Nanobody variants against 3-oxoacyl-ACP reductase

Our target is 3-oxoacyl-ACP reductase: MSTILITGATSGLGRYVAFELVRSGHTVLAHGRDPGRTEQLVAELRTEGDAEGFVADLASLTQVRELGERVAGAHPGLDVLINNAGVGAGASGAGRELSADGHELRLAVNYLAPVVLTRALLPVLRANPPARVVNVGSVGQEPLDFDDIEFRRGYDGFAAYRRAKFALAAHTFALAEELADSGVSVNVLHPATFMDTAMVREGGVTPWNSVADGAPGVLALATKDMGTGNYFDGTDRARAHEATYDREVQKRLSAVTDQLLAL

Our starting nanobody is: QVQLVESGGGVVQPGRSLRLSCAASGFTFDWEVAGWYRQAPGKQRELVASITLISGITNYADSVKGRFTISRDNSKNTMYLQMNSLKPEDTAVYYCAKIVEGSDTQVLYYWGQGTQVTVSS

A model of the two together, with the target as the first chain:
Amino acid sequence: MSTILITGATSGLGRYVAFELVRSGHTVLAHGRDPGRTEQLVAELRTEGDAEGFVADLASLTQVRELGERVAGAHPGLDVLINNAGVGAGASGAGRELSADGHELRLAVNYLAPVVLTRALLPVLRANPPARVVNVGSVGQEPLDFDDIEFRRGYDGFAAYRRAKFALAAHTFALAEELADSGVSVNVLHPATFMDTAMVREGGVTPWNSVADGAPGVLALATKDMGTGNYFDGTDRARAHEATYDREVQKRLSAVTDQLLAL
Amino acid sequence: QVQLVESGGGVVQPGRSLRLSCAASGFTFDWEVAGWYRQAPGKQRELVASITLISGITNYADSVKGRFTISRDNSKNTMYLQMNSLKPEDTAVYYCAKIVEGSDTQVLYYWGQGTQVTVSS
Repeated sequence: MSTILITGATSGLGRYVAFELVRSGHTVLAHGRDPGRTEQLVAELRTEGDAEGFVADLASLTQVRELGERVAGAHPGLDVLINNAGVGAGASGAGRELSADGHELRLAVNYLAPVVLTRALLPVLRANPPARVVNVGSVGQEPLDFDDIEFRRGYDGFAAYRRAKFALAAHTFALAEELADSGVSVNVLHPATFMDTAMVREGGVTPWNSVADGAPGVLALATKDMGTGNYFDGTDRARAHEATYDREVQKRLSAVTDQLLAL
Repeated sequence: QVQLVESGGGVVQPGRSLRLSCAASGFTFDWEVAGWYRQAPGKQRELVASITLISGITNYADSVKGRFTISRDNSKNTMYLQMNSLKPEDTAVYYCAKIVEGSDTQVLYYWGQGTQVTVSS
């Protein structure tokens, strides 16, 4: 039985996973952005088992740090973090958006927020071995442009999404190596290719996967010994983009990340 | 710009084989998901086979499992569908596609023009 924080729990995959975890007897700490939706989710989860809600806007690094502090303080037994919250590409052709901290939005929510939250919770995770960090990544992975990490030129939301997920994977592998033999595993996965969407249905195409099809990989990484420093396609161990394993890419990413966060 | 061009369709007798090709330009087949879809008259376009291009994991519709094989040749930037033991119910327009994820619920498709496969006596 574990105490599990899952971000982005109020809808989609996160909601599905939260229900599966609470039904399995785990304590579920459910994060959402909206207070009302988070409260409603927690009430529903509590009909199934132990649950508590936490509200934060992950586009605000101050709120991400505060989230980590609140969870660590309230739940010193935390042993699983699922970084599931994310922001999609936005509409085709939509312009560049900024977080509250002035960072490109997909970079901020899909990459910087998981980094900050994981760092804030790492002391608690280390105190509760075996501990697990599960980063919900994507098969969509595009190398970063280190000369324009904030994507100020030629912005494309799909590319920004893929760059952030690339960064998350590269960070996962570097952090797993740093934490080797600590009792904390760090893994990243692509939950499922192409979960059911309105765009798929409008195009006359049968959806490839449901939200439920994405859950087995997340559940396995949260609750089973799946090693550390791995990328999974669903439940299958797989290779991420080749450049995510490049130590020079990882070092440059680490340096840039520290610079972005010092602001 | 991304372009996909299918070829290799035709009319064949039941039990025979066809090999479809999808030539790509404007992107490489090395970082995303690609696949074959088909659409029979009056039906929705359905997934036939897919391949994750980095990890090489393949998936097949149950109706074609064991008969169809998806593959690719990176040097030619071409994807293939080997279709063996063809049945009349395999009759459809076959499309190759590149699938680009923008979230766990948001994707962008790049489609080819399609190639007709007809299986009949």

The site is mostly loops. The target offers hydrophobic side chains at Leu13, Val136, Phe158, Pro191 and Met195, polar groups at Ser138 and Tyr161, and acids at Asp233 and Asp236. Numbering runs sequentially along each chain, without an antibody scheme. All structures and binding outcomes here are computed rather than measured. Each candidate is built on the best design so far, the incumbent.

1. We begin with Asp104Leu in CDR3, which is predicted to bind more strongly than the start and becomes the incumbent. The starting design has no reliable placement on the target, whereas Leu104 rests against the target's Pro191 and Phe194. Burying a charge is costly, so leucine probably suits this nonpolar patch better than aspartate.

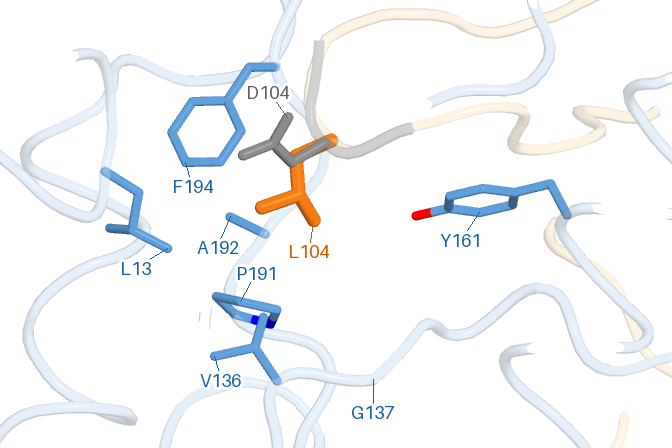
Asp104Leu, with the old side chain gray, the new one orange, and target residues including Pro191 and Phe194 blue. Each close-up shows one of several predicted models, with close polar atoms joined by dashes; the discussion ignores those that don't recur across predictions.

2. For Glu101Tyr in CDR3, predicted binding is about unchanged, and we keep glutamate. Glu101 hydrogen-bonds to the target's Ser138, while tyrosine instead lies against Val139 and His190. The packing may roughly repay the lost bond.

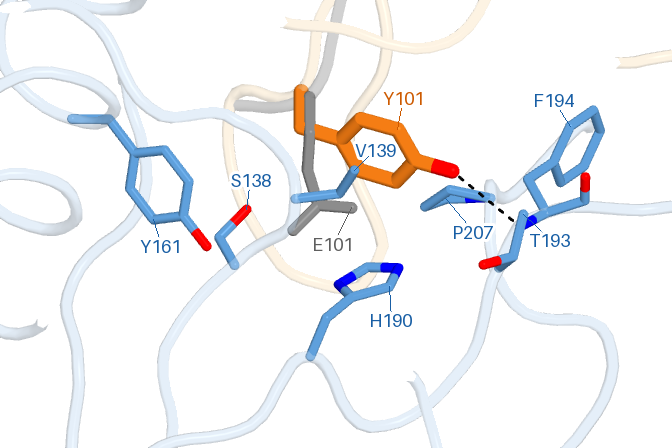
Glu101Tyr, with target Ser138, Val139 and His190.

3. Bearing Ile57Tyr in CDR2 and Thr105Phe in CDR3, the nanobody is expected to bind far less strongly, so the incumbent stays. Before, Ile57 touches the target's Asp233 and Ala238, and Thr105 touches Phe194. Afterwards, no dependable complex emerges. Either ring might be hard to accommodate, but we cannot separate their effects.

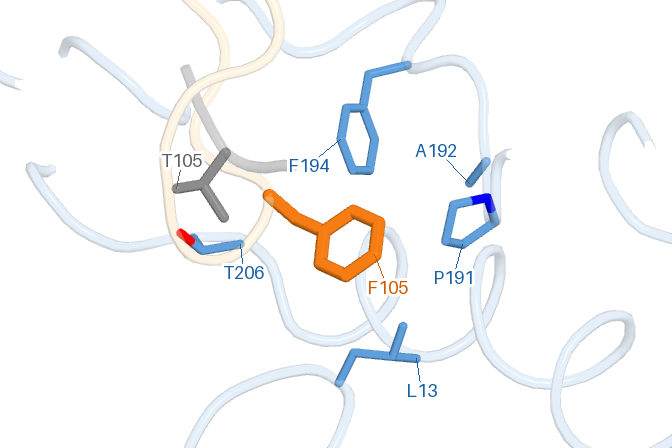
Thr105Phe, with target Leu13, Pro191 and Phe194.

4. Next comes Leu104Tyr, which is predicted to bind less strongly than the incumbent. Leucine's packing against the target's Pro191 and Phe194 gives way to a main-chain hydrogen bond with Met195. Despite added contacts elsewhere, a compact aliphatic side chain seems to fit better, and leucine stays.

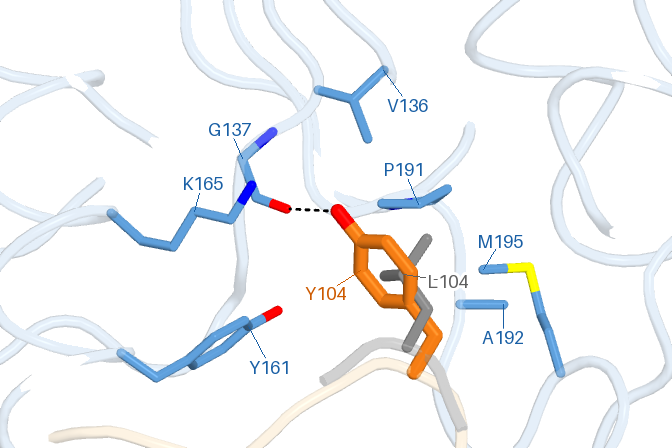
Leu104Tyr, with target Pro191 and Met195.

5. With Leu108Trp in CDR3, computed binding deteriorates sharply. Leu108 sits against the target's Phe158, and with tryptophan the nanobody has no convincing placement. The double ring is plausibly too bulky here, and we retain leucine.

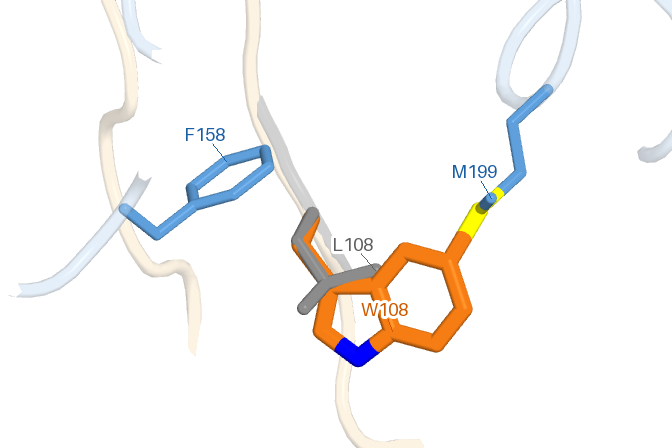
Leu108Trp, with target Phe158 and Met199.

6. Carrying Ile57Lys and Thr105Tyr, the nanobody is predicted to bind more strongly, and both substitutions go forward. Where isoleucine only packs, Lys57 forms salt bridges with the target's Asp233 and Asp236. Tyr105 trades threonine's contact with target Phe194 for Met195 and Met199, and hydrogen-bonds to the backbone of Leu13. Elsewhere, the binder's Ser55 gains a hydrogen bond to target Asp233, while framework Arg45 loses backbone bonds. Both substitutions look chemically well matched, but neither can be credited alone.

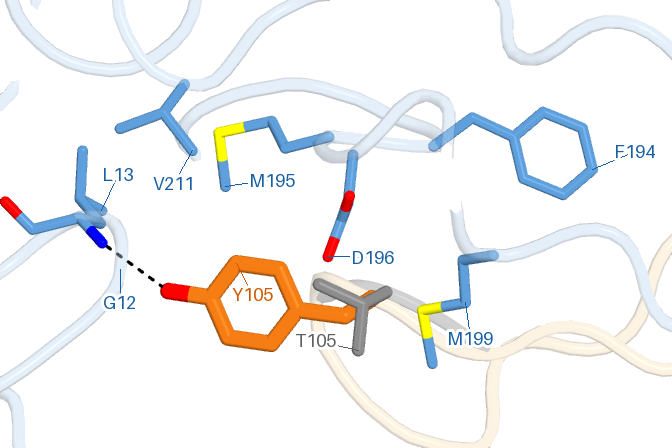
Thr105Tyr, with target Leu13, Met195 and Met199.

7. We turn to Val107Glu in CDR3, modelled as binding less strongly than the incumbent. Glutamate keeps valine's contact with the target's Phe194 and adds a hydrogen bond to its backbone. However, the binder's Val33 and Tyr37 lose their hold on target Trp208. That loss, or placing a charge beside a nonpolar ring, may outweigh the bond. Valine stays.

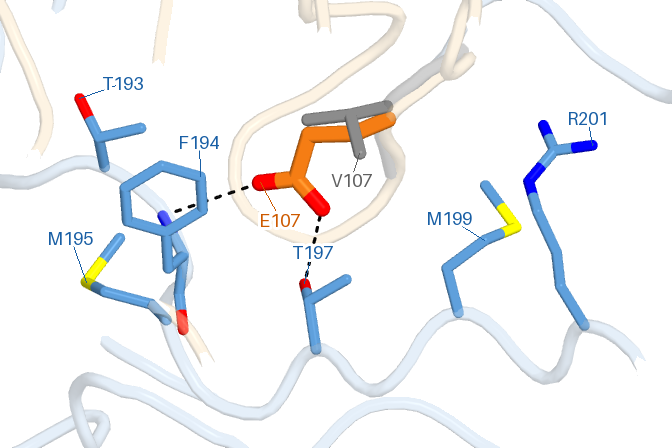
Val107Glu, with target Thr193, Phe194 and Met195.

8. For Ser103Tyr with Gln106Val, both in CDR3, predicted binding falls steeply, and neither is kept. In the incumbent, Ser103 touches the target's Tyr161, while Gln106 hydrogen-bonds to the backbone of Ala89 and Gly90 and lies against Phe158 and Met199. The candidate cannot be placed reliably. Tyrosine may crowd the site, and valine's side chain cannot hydrogen-bond, so either could be responsible.

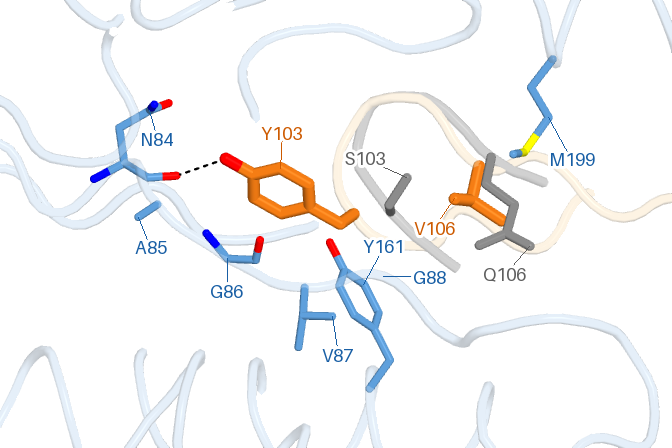
Ser103Tyr and Gln106Val, with target Gly88, Tyr161 and Met199.

9. Bearing Leu104Tyr, now alongside Lys57 and Tyr105, the nanobody is again expected to bind less strongly. Tyrosine keeps leucine's packing against the target's Pro191 and Met195, and hydrogen-bonds to Lys165 and the backbone of Val136 and Gly137. Yet the binder's Glu101 and Ser103 lose packing, suggesting that the ring disturbs its own loop. We keep leucine.

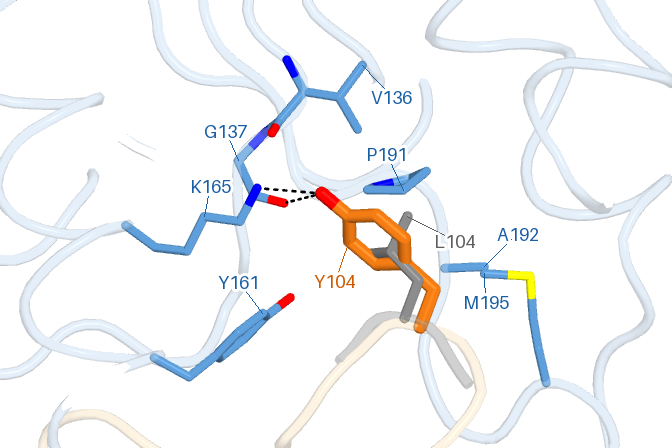
Leu104Tyr, with target Val136, Gly137 and Lys165.

10. The candidate combining Ile54Leu in CDR2 with Glu101Asp is predicted to bind about as strongly as the incumbent, which stays. Ile54 leans on the target's Arg239 and Ala240, whereas leucine only grazes that area. Aspartate preserves glutamate's hydrogen bond to target Ser138 and its contact with Val139, which may explain why the pair is tolerated.

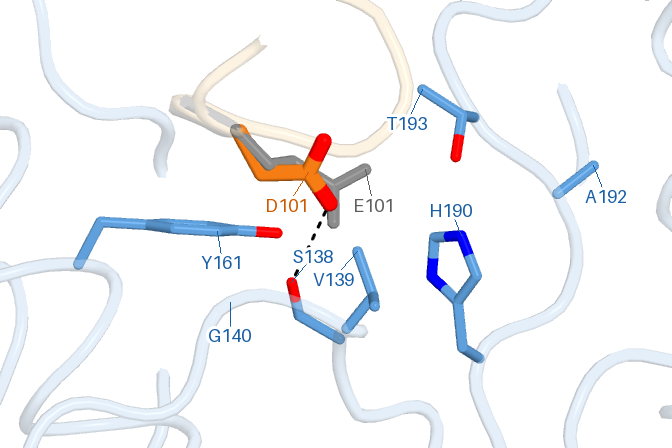
Glu101Asp, with target Ser138 and Val139.

11. With Glu32Asp in CDR1, computed binding improves, giving us a new incumbent. A salt bridge to the target's Arg162 is replaced by a main-chain hydrogen bond with Val139. The binder's Trp31 gains contact with target Pro143, and its Thr52 with Val139, though some other packing is lost. Perhaps the shorter side chain lets the loop settle closer.

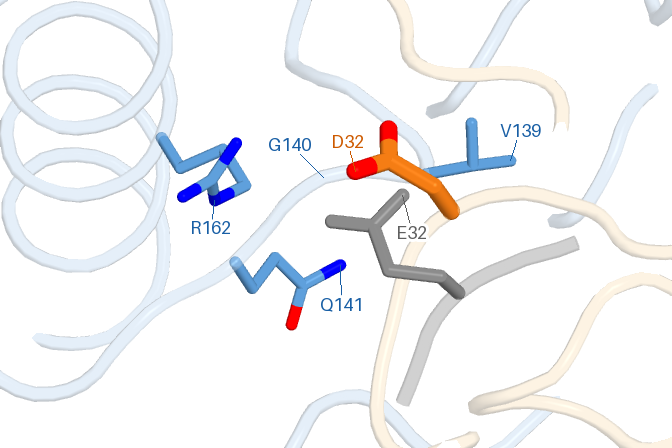
Glu32Asp, with target Val139 and Arg162.

12. Carrying Tyr105Pro and Tyr109Trp in CDR3, the nanobody is predicted to bind less strongly, and we keep neither. Tyr105 touches the target's Gly12 and bonds to the backbone of Leu13, while proline merely brushes Asp196. Trp109 retains tyrosine's contact with target Val200 and adds Met195. Losing Tyr105 is a plausible cause, although this pair cannot establish it.

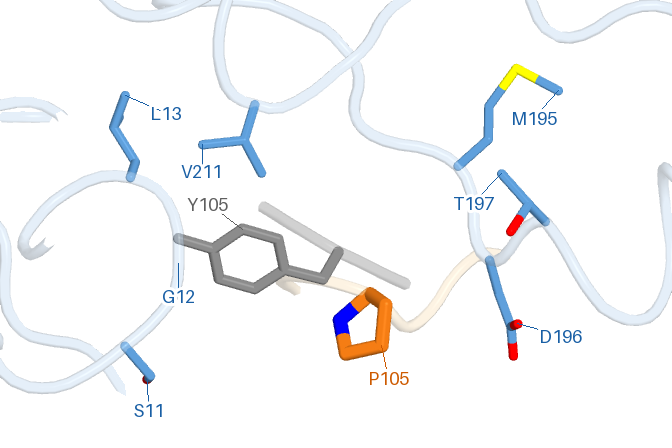
Tyr105Pro, with target Gly12, Leu13 and Asp196.

13. Now consider Asp32Ser with Leu104Ile, modelled as binding far less strongly than the incumbent, which stays. Ser32 loses the bond to the target's Val139 and finds no lasting partner. Ile104 still touches target Leu13 and Pro191 and gains a backbone bond with Phe194, but loses Val136. The binder's Trp31 and Glu101 also lose contacts, so both loops may shift, and we cannot apportion the damage.

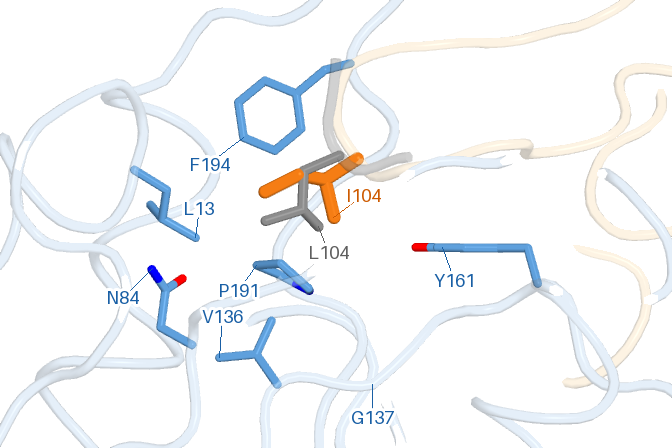
Leu104Ile, with target Leu13, Val136 and Pro191.

14. For Leu104Ala, predicted binding deteriorates, and leucine remains. It reaches the target's Leu13, Val136 and Pro191, whereas alanine only skims Tyr161. A methyl group probably leaves this hydrophobic pocket underfilled.

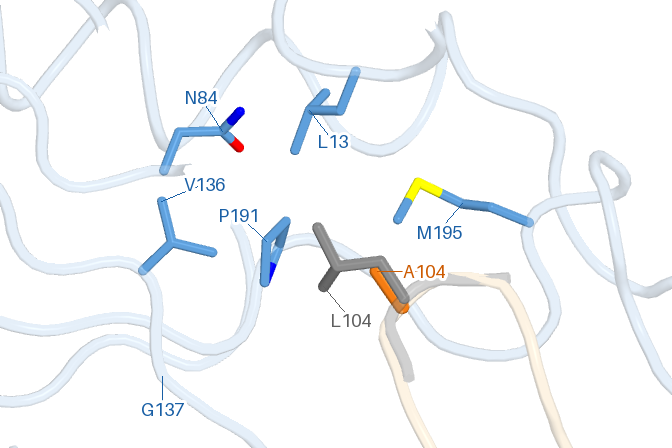
Leu104Ala, with target Leu13, Val136 and Pro191.

The best design overall is candidate 11, which carries Glu32Asp, Ile57Lys, Asp104Leu and Thr105Tyr and is predicted to bind far more strongly than the start: QVQLVESGGGVVQPGRSLRLSCAASGFTFDWDVAGWYRQAPGKQRELVASITLISGKTNYADSVKGRFTISRDNSKNTMYLQMNSLKPEDTAVYYCAKIVEGSLYQVLYYWGQGTQVTVSS

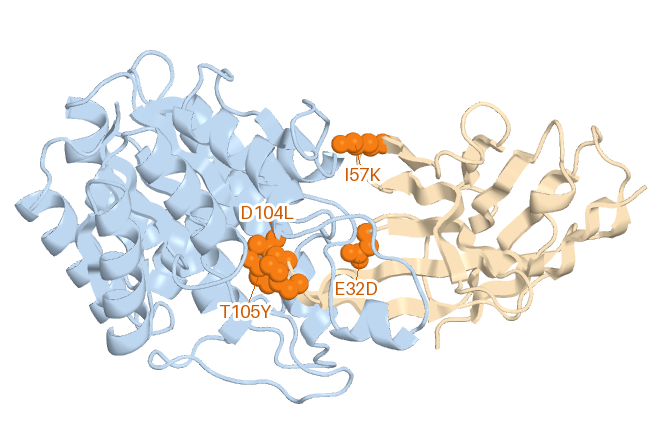
The final complex, with the target pale blue, the binder pale orange, and side chains that differ from the start as orange spheres.

So what does this target want? In CDR3, the predictions favor leucine at 104, nestled among the target's Leu13, Val136 and Pro191, over a charged, tiny or aromatic residue. They favor Tyr105, reaching the target's backbone at Leu13, together with Lys57 facing its acidic Asp233 and Asp236. At binder position 32 they prefer aspartate to glutamate, while 101 appears tolerant. In the modelled complex, the binder's Gln106 and Leu108 cover target Phe158, and framework residues rest on Val205 and Trp208.

The predictions disfavor tryptophan at 108 and glutamate at 107. They also disfavor Tyr57 with Phe105, Tyr103 with Val106, Pro105 with Trp109, and Ser32 with Ile104, each judged only as a pair. They do not reliably reward an extra hydrogen bond when contacts elsewhere are lost.